# A minibinder for a *Meloidogyne javanica* RING-type domain-containing protein

The target, a RING-type domain-containing protein from *Meloidogyne javanica*: MNWIHCNKCSSVPATGKCFFWLTSCGHVFCGECAGIEKGSIVHGTTNSVSCFVCHHNVKAVQIRRGMDQSAAVLFRPPNELLQKLSQFYKIGEIIKFQAWQFASFQRLRQGKDTSQEVYYKQLLQKKDRDLEKALEENKRLNTLLESKEKEIRQLSQQQKE

The starting binder, 63 residues forming three helices: NKKKELLKVLIDEHDEYLSAENKKEMLKVIAKYEKKVEKFKDNPKLYKFGKKIIEIHKEAVSQ

Predicted structure:
Amino acid sequence: MNWIHCNKCSSVPATGKCFFWLTSCGHVFCGECAGIEKGSIVHGTTNSVSCFVCHHNVKAVQIRRGMDQSAAVLFRPPNELLQKLSQFYKIGEIIKFQAWQFASFQRLRQGKDTSQEVYYKQLLQKKDRDLEKALEENKRLNTLLESKEKEIRQLSQQQKE
Amino acid sequence: NKKKELLKVLIDEHDEYLSAENKKEMLKVIAKYEKKVEKFKDNPKLYKFGKKIIEIHKEAVSQ
């Protein structure tokens, strides 16, 4: 699931070394945004994370391979649990978490892509202008070179005579 | 079995939703499957659940 991201700074697990935390209110933050130092308790639940989305102090668990199954299930495709779950409640909870994370990610990506498109368009325009100036200077220098070559030929002819 | 049929519809909706590239495509997926959920009106319990899942996706996108 490549759309899981810090809900404050938009960082994804693949881009950094920071640990990610799942809050009890269903949001995800990197360690920096959660205010949890790298050297703090790795296996525990932290008592107080200020959720940037909900504006509440909540508990959080570290997202890792050995995390508690009650939280880990949120990261599984819902169809994997159909055969094991007889109740609609858990499937609804999973879908709600994944739908929100995905929509949030797409919204951020579209804004980021638009910003990036504008940046590259401006960069291309600048490079086009720089290229035009360089071509004009090259043309000017070639004209000057031709003039100097003609002058050298004239001077060489004068020396022969 | 209508329950299994509905669950297949909802899982297919969710999988397609997660494959969408932008908000416009997500809304198209939601609308497509909302029509399919309407076929379950004769079963109020299943219909209510199906509409709840569709609403979850609508709310997520509408932020």

The site is mostly helical. Binder helix 1 runs from target F88, past L82 and P78, to F102 and W3. Helix 2 meets the target around Q106, and helix 3 lies along target I95, K96 and A99. All structures and binding effects described here are predictions; none is measured. Every swap is in the binder, and each mutant is compared with the parent sequence, the best design so far.

## Target F88 and the stretch from A99 to Q110

Does the mutant with L to Y at position 7 and L to A at position 46 improve binding? Yes, an improvement is predicted. Binder L7 touches target L82 and F88, whereas Y7 touches L85 and F88, and a broad aromatic ring may suit this hydrophobic patch. Position 46 has no lasting target contact with either residue, so Y7 is the likelier cause, though it is not tested alone. Both swaps enter the parent sequence.

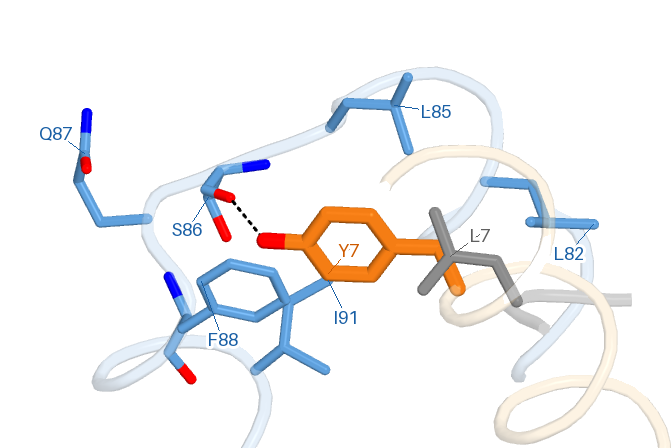
L to Y at position 7 near target L82, L85 and F88, with the old side chain gray, the new one orange and target residues blue. Here and below, any dashes link polar atoms that lie close in one sampled model; the text counts only contacts that most of the models share.

Is the binder improved by K to P at position 3 and A to G at position 60? It appears not; predicted binding worsens greatly. In the parent sequence, K3 rests on target F88, while A60 touches target A99 and hydrogen-bonds through its backbone to R107. The mutant cannot be placed reliably on the target. Proline and glycine both tend to destabilize helices, so either could be responsible.

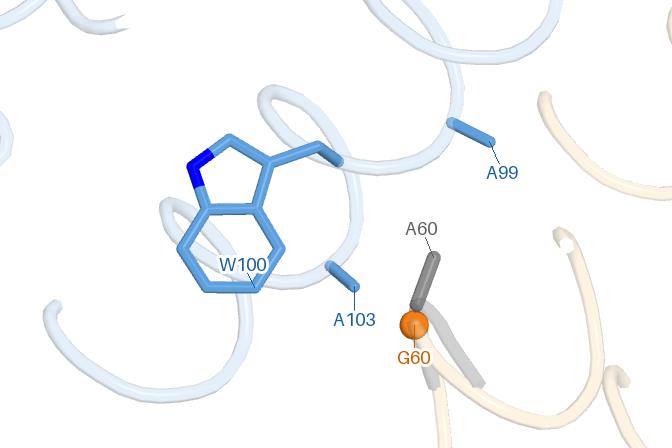
A to G at position 60, beside target A99, W100 and A103.

Do K to N at position 3, L to F at position 6, Y to F at position 7 and A to I at position 60 reduce the binder's hold? Yes, the computed hold is much reduced. Binder N3 loses target F88, F7 trades target L85 for L82, and F6 stays off the interface. Binder I60 adds target W100 but lacks the backbone bond to R107. The blame cannot be assigned to one swap.

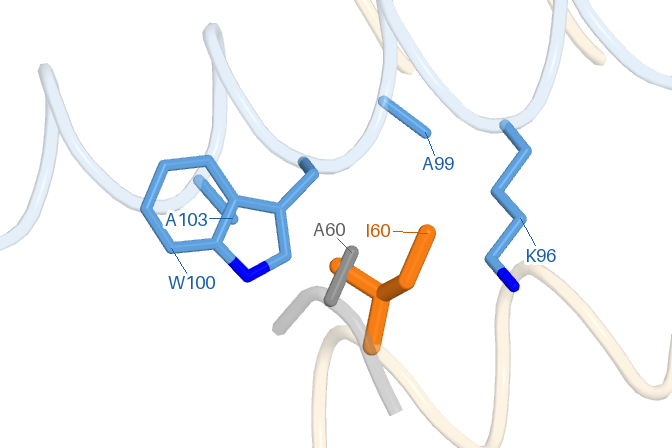
A to I at position 60, beside target K96, A99 and W100.

Would K to I at position 23 and H to F at position 57 tighten or loosen the grip? Neither, the prediction suggests. Binder K23 and H57 only graze the target, whereas I23 settles against target Q106 and R107, and F57 against I95 and A99. The added contact brings no evident gain, and the parent sequence stays.

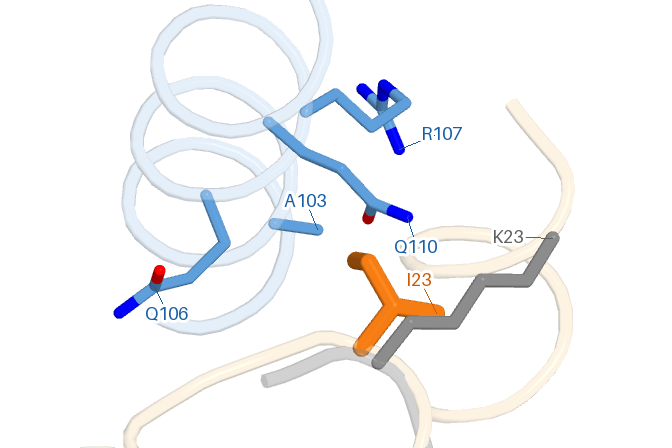
K to I at position 23, near target Q106, R107 and Q110.

Would N to E at position 22 and F to K at position 49 compromise the hold? Yes, a severe loss is predicted, with no dependable bound arrangement. Binder N22 only brushes target Q106 and Q110, and F49 has no persistent target contact in the parent sequence, so contacts explain little. Replacing a hydrophobic ring with a charge may disturb the binder's own packing.

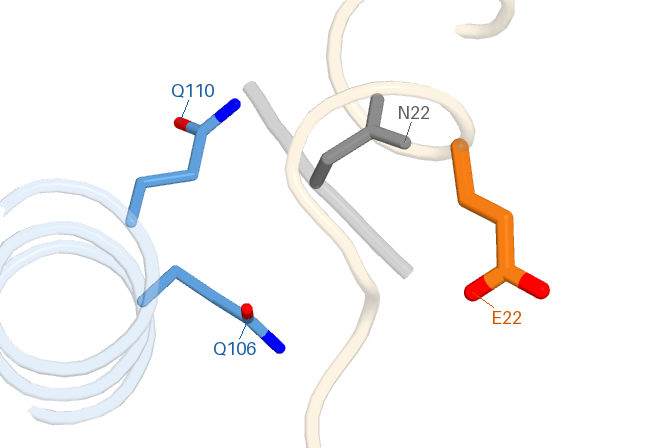
N to E at position 22 near target Q106 and Q110, with the mutant laid onto the parent's pose.

## The patch around target W3 and F102

Does the mutant with K to E at position 3 and L to M at position 18 bind better? No, a large regression is predicted. Binder E3 gives up target F88. Binder L18 touches target W3, P78, Q98 and F102, and M18 keeps all but P78. Elsewhere, binder D15 also loses P78, and binder I11 moves from target L81 to N79.

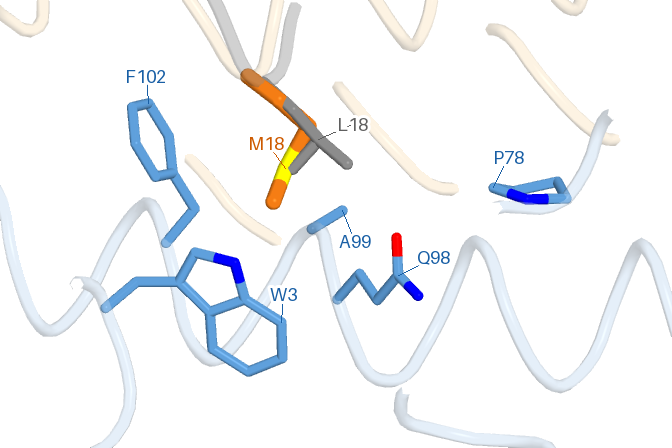
L to M at position 18, among target W3, P78, Q98 and F102.

Is the binder improved by L to M at position 18 alone? It appears not; modelled binding is again far worse. The same losses at target P78 and the same shift of binder I11 recur, so this swap suffices to harm this parent sequence. In these surroundings, branched leucine may seat helix 1 better than flexible methionine does.

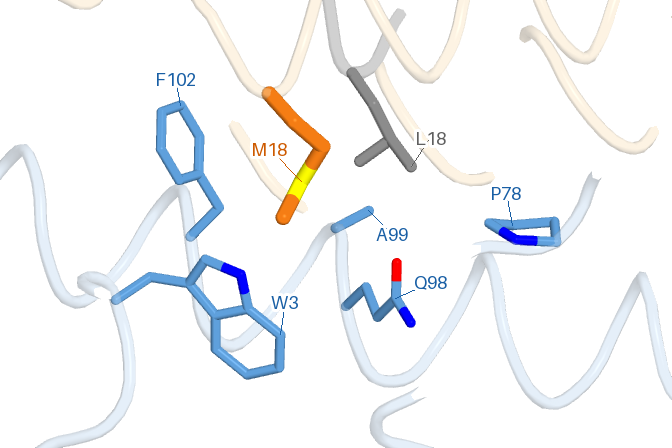
L to M at position 18 as a single swap, with target W3, P78, Q98 and F102.

## Helix 3 opposite target G92 and K96

Does I to W at position 56 reduce how well the binder holds on? No, the predicted hold becomes firmer. Binder I56 touches only target K96, while W56 also reaches G92. Glycine has no side chain, plausibly leaving room for the flat indole ring. Helix 1 adjusts too: binder K4 gains target F88, while binder D15 and L18 lose target P78. W56 joins the parent sequence.

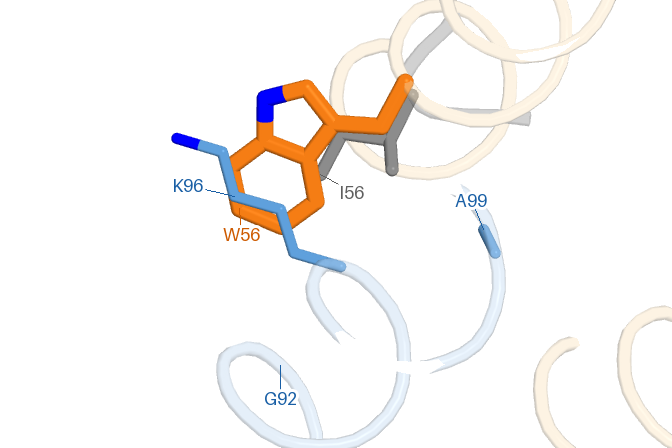
I to W at position 56, beside target G92, K96 and A99.

## Along helix 1 and the end of helix 3

Would Y to V at position 7, Y to V at position 17, L to E at position 18 and Q to S at position 63 tighten or loosen the grip? Loosen it greatly, in the prediction, which yields no trustworthy complex. The swaps remove binder Y7 from target F88 and I91, Y17 from A99 and F102, L18 from F102, and Q63 from its hydrogen bond with W100. Smaller or charged replacements probably cover these surfaces poorly.

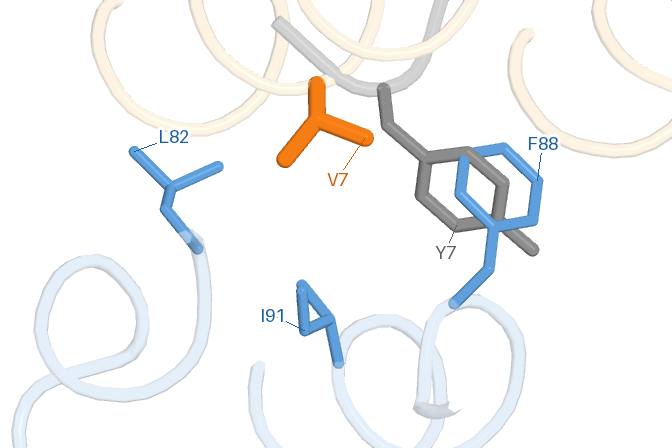
Y to V at position 7, near target L82, F88 and I91.

Would Y to I at position 7 and A to M at position 60 compromise the hold? Yes, it is expected to weaken. Binder I7 still touches target F88 and I91, and M60 adds target A103 to A99 and W100. However, binder K4 leaves F88 and binder Q63 loses its hydrogen bond to W100. Bulk at position 60 may displace the binder's tail, though the missing tyrosine could matter as much.

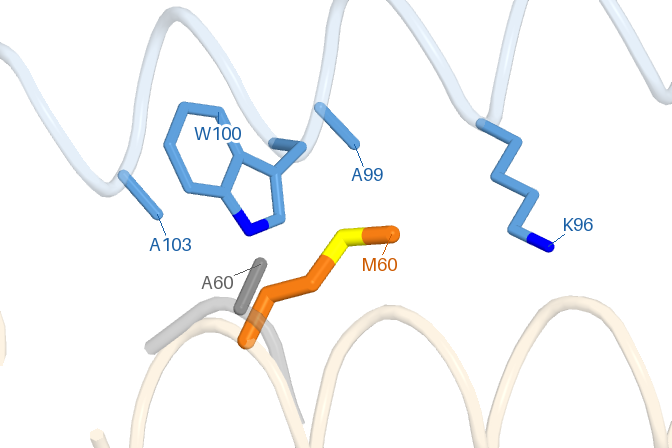
A to M at position 60, beside target A99, W100 and A103.

Does H to N at position 14 improve binding? No, a regression is predicted. Binder H14 nestles among target P78, I95, Q98 and A99 and hydrogen-bonds to Q98. N14 keeps a bond to Q98 but packs only against I95, suggesting that the ring's bulk matters beyond its polar contact.

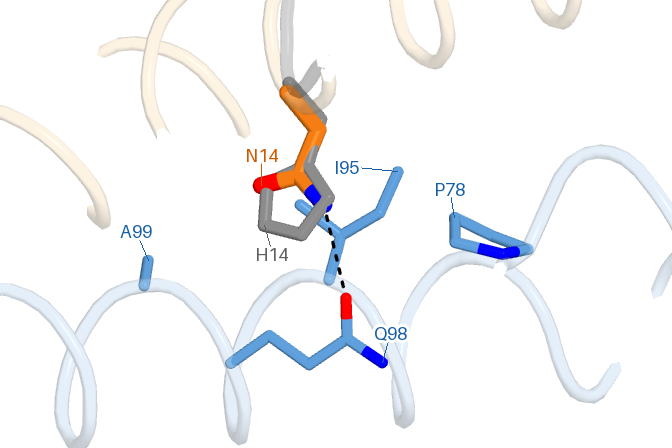
H to N at position 14, among target P78, I95, Q98 and A99.

Is the binder improved by K to Q at position 4 and L to M at position 18? It appears not; computed binding falls sharply. Binder Q4 loses target F88. Binder L18 now touches only target F102, and M18 adds target W3 and Q98, yet that wider reach again accompanies a poorer result.

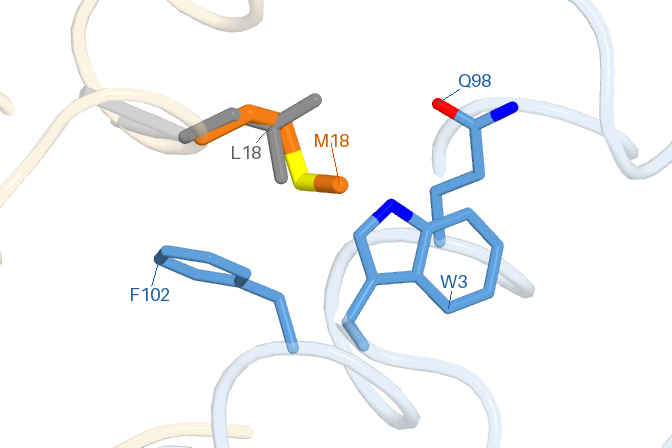
L to M at position 18, near target W3, Q98 and F102.

Does Y to R at position 17 reduce the hold? Yes, the predicted hold drops steeply, and no convincing placement remains. Binder Y17 lies against target A99 and F102 and hydrogen-bonds to the backbone of A99. Flexible, charged arginine is probably a poor substitute for a ring on this nonpolar surface.

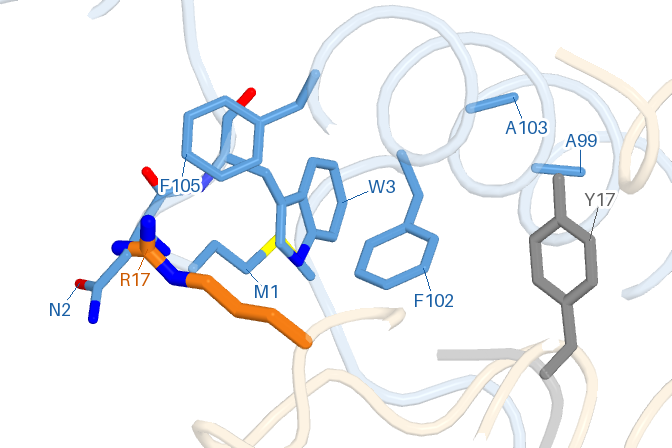
Y to R at position 17 near target W3, A99 and F102, with the mutant laid onto the parent's pose.

Would Y to L at position 7 and I to M at position 11 tighten or loosen the grip? Loosen it considerably, as modelled. Binder L7 trades target I91 for L82, while M11 keeps target P78 and N79 but loses L82 and I91. Neither position now covers I91, which may account for part of the loss.

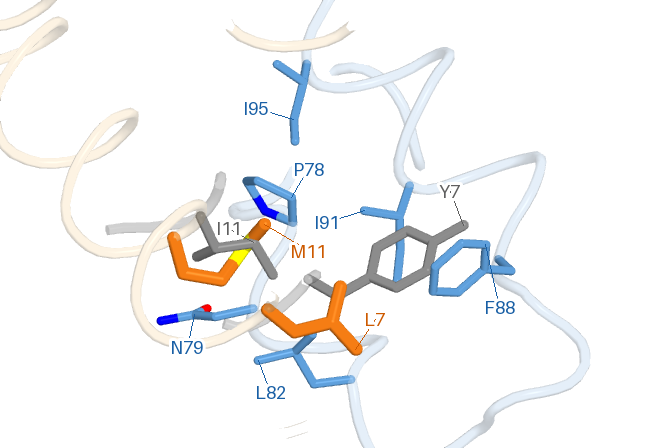
I to M at position 11 and Y to L at position 7, with target P78, N79, L82, F88 and I91.

Would N to G at position 1 and L to E at position 18 compromise the hold? Yes, a weaker hold is predicted. Binder position 1 makes no regular contact either way. Binder E18 keeps target F102, reaches target M1 and W3, and hydrogen-bonds to that tryptophan. Partly burying a charge among hydrophobic side chains may cost more than the bond returns.

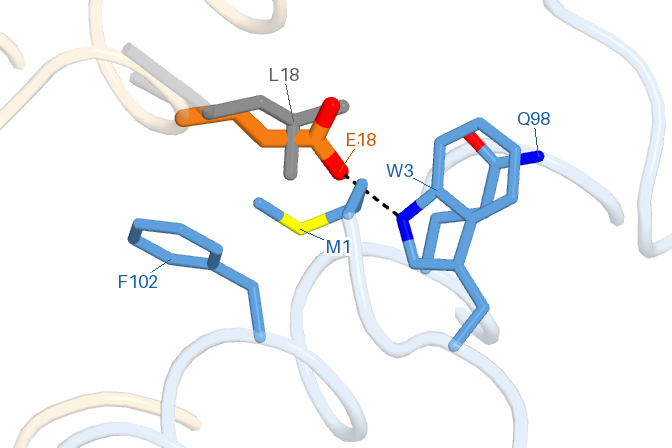
L to E at position 18, near target M1, W3 and F102.

## The target helix from F88 to R107

Does the mutant with Y to F at position 17, L to M at position 18, K to E at position 24 and K to Y at position 52 bind better? Yes, an improvement is predicted, and all four swaps enter the parent sequence. Unlike K52, binder Y52 lies against target K96 and hydrogen-bonds to it. Binder I53 shifts from target I95 to K96, and W56 leaves target G92 while bonding to the K96 backbone.

Binder F17 retains target A99 and F102 without tyrosine's hydrogen bond, M18 adds target W3 and Q98, and position 24 stays off the interface. The gains around K96 may outweigh a cost from M18, or F17 may accommodate methionine better; no mutant separates these explanations.

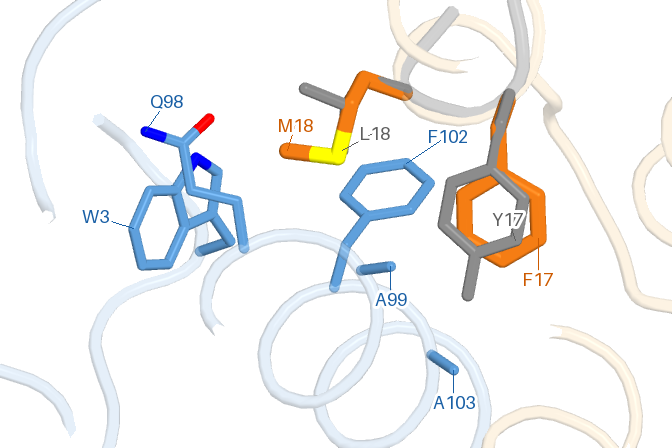
Y to F at position 17 and L to M at position 18, with target W3, Q98, A99 and F102.

Is the binder improved by Y to F at position 7, I to F at position 11, N to S at position 22 and Y to W at position 52? It appears not; predicted binding is far worse, and the binder's placement becomes uncertain. The swaps remove the hydroxyls of binder Y7 and Y52, residues that hydrogen-bond to the target's F88 backbone and K96 respectively. F11 may also crowd the space I11 fills among target P78, N79, L82 and I91. Binder N22 only skims target Q110.

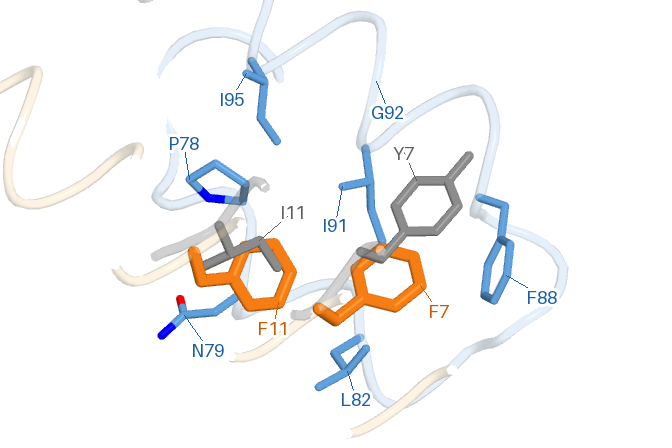
I to F at position 11 and Y to F at position 7, with target P78, L82, F88 and I91.

Does K to E at position 23 reduce the hold? Yes, the computed hold is greatly reduced. Binder K23 has no stable target contact here, and E23 forms a salt bridge with target R107. Meanwhile, binder Y52 and I53 both lose target K96. The new charge pair may draw the binder away from a more valuable arrangement.

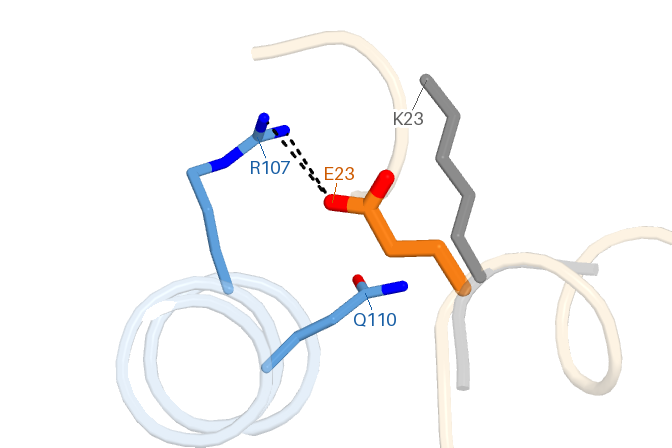
K to E at position 23, near target R107 and Q110.

## The whole interface

The best design, predicted to bind far better than the starting one: NKKKELYKVLIDEHDEFMSAENKEEMLKVIAKYEKKVEKFKDNPKAYKFGKYIIEWHKEAVSQ

It carries Y7, F17, M18, E24, A46, Y52 and W56.

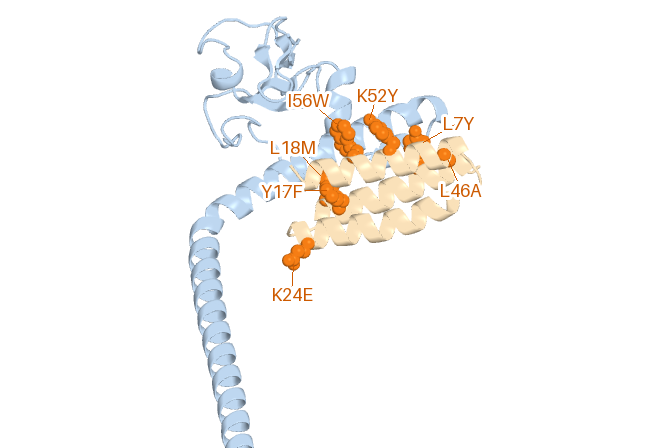
The final complex, with the target pale blue, the binder pale orange and side chains that differ from the start as orange spheres.

On binder helix 1, the predictions favor tyrosine at position 7 against target F88 and I91, isoleucine at 11 between P78 and I91, histidine at 14 to pack and bond with Q98, and an aromatic ring at 17 over A99 and F102. Position 18 suits a hydrophobic residue: leucine beats methionine in the direct comparison, and methionine succeeds only alongside F17, E24 and Y52.

On helix 3, they favor tryptophan at position 56 and, less certainly, tyrosine at 52, both aromatic and both able to hydrogen-bond around target K96. Alanine at 60 and glutamine at 63 are worth keeping beside target W100, although neither is changed alone.

They disfavor charges at binder positions 17 and 18, glutamate at 23, and probably proline or glycine within the contacting helices. An added hydrogen bond or salt bridge does not assure better predicted binding, particularly when it buries a charge or comes at the expense of the contacts with target K96.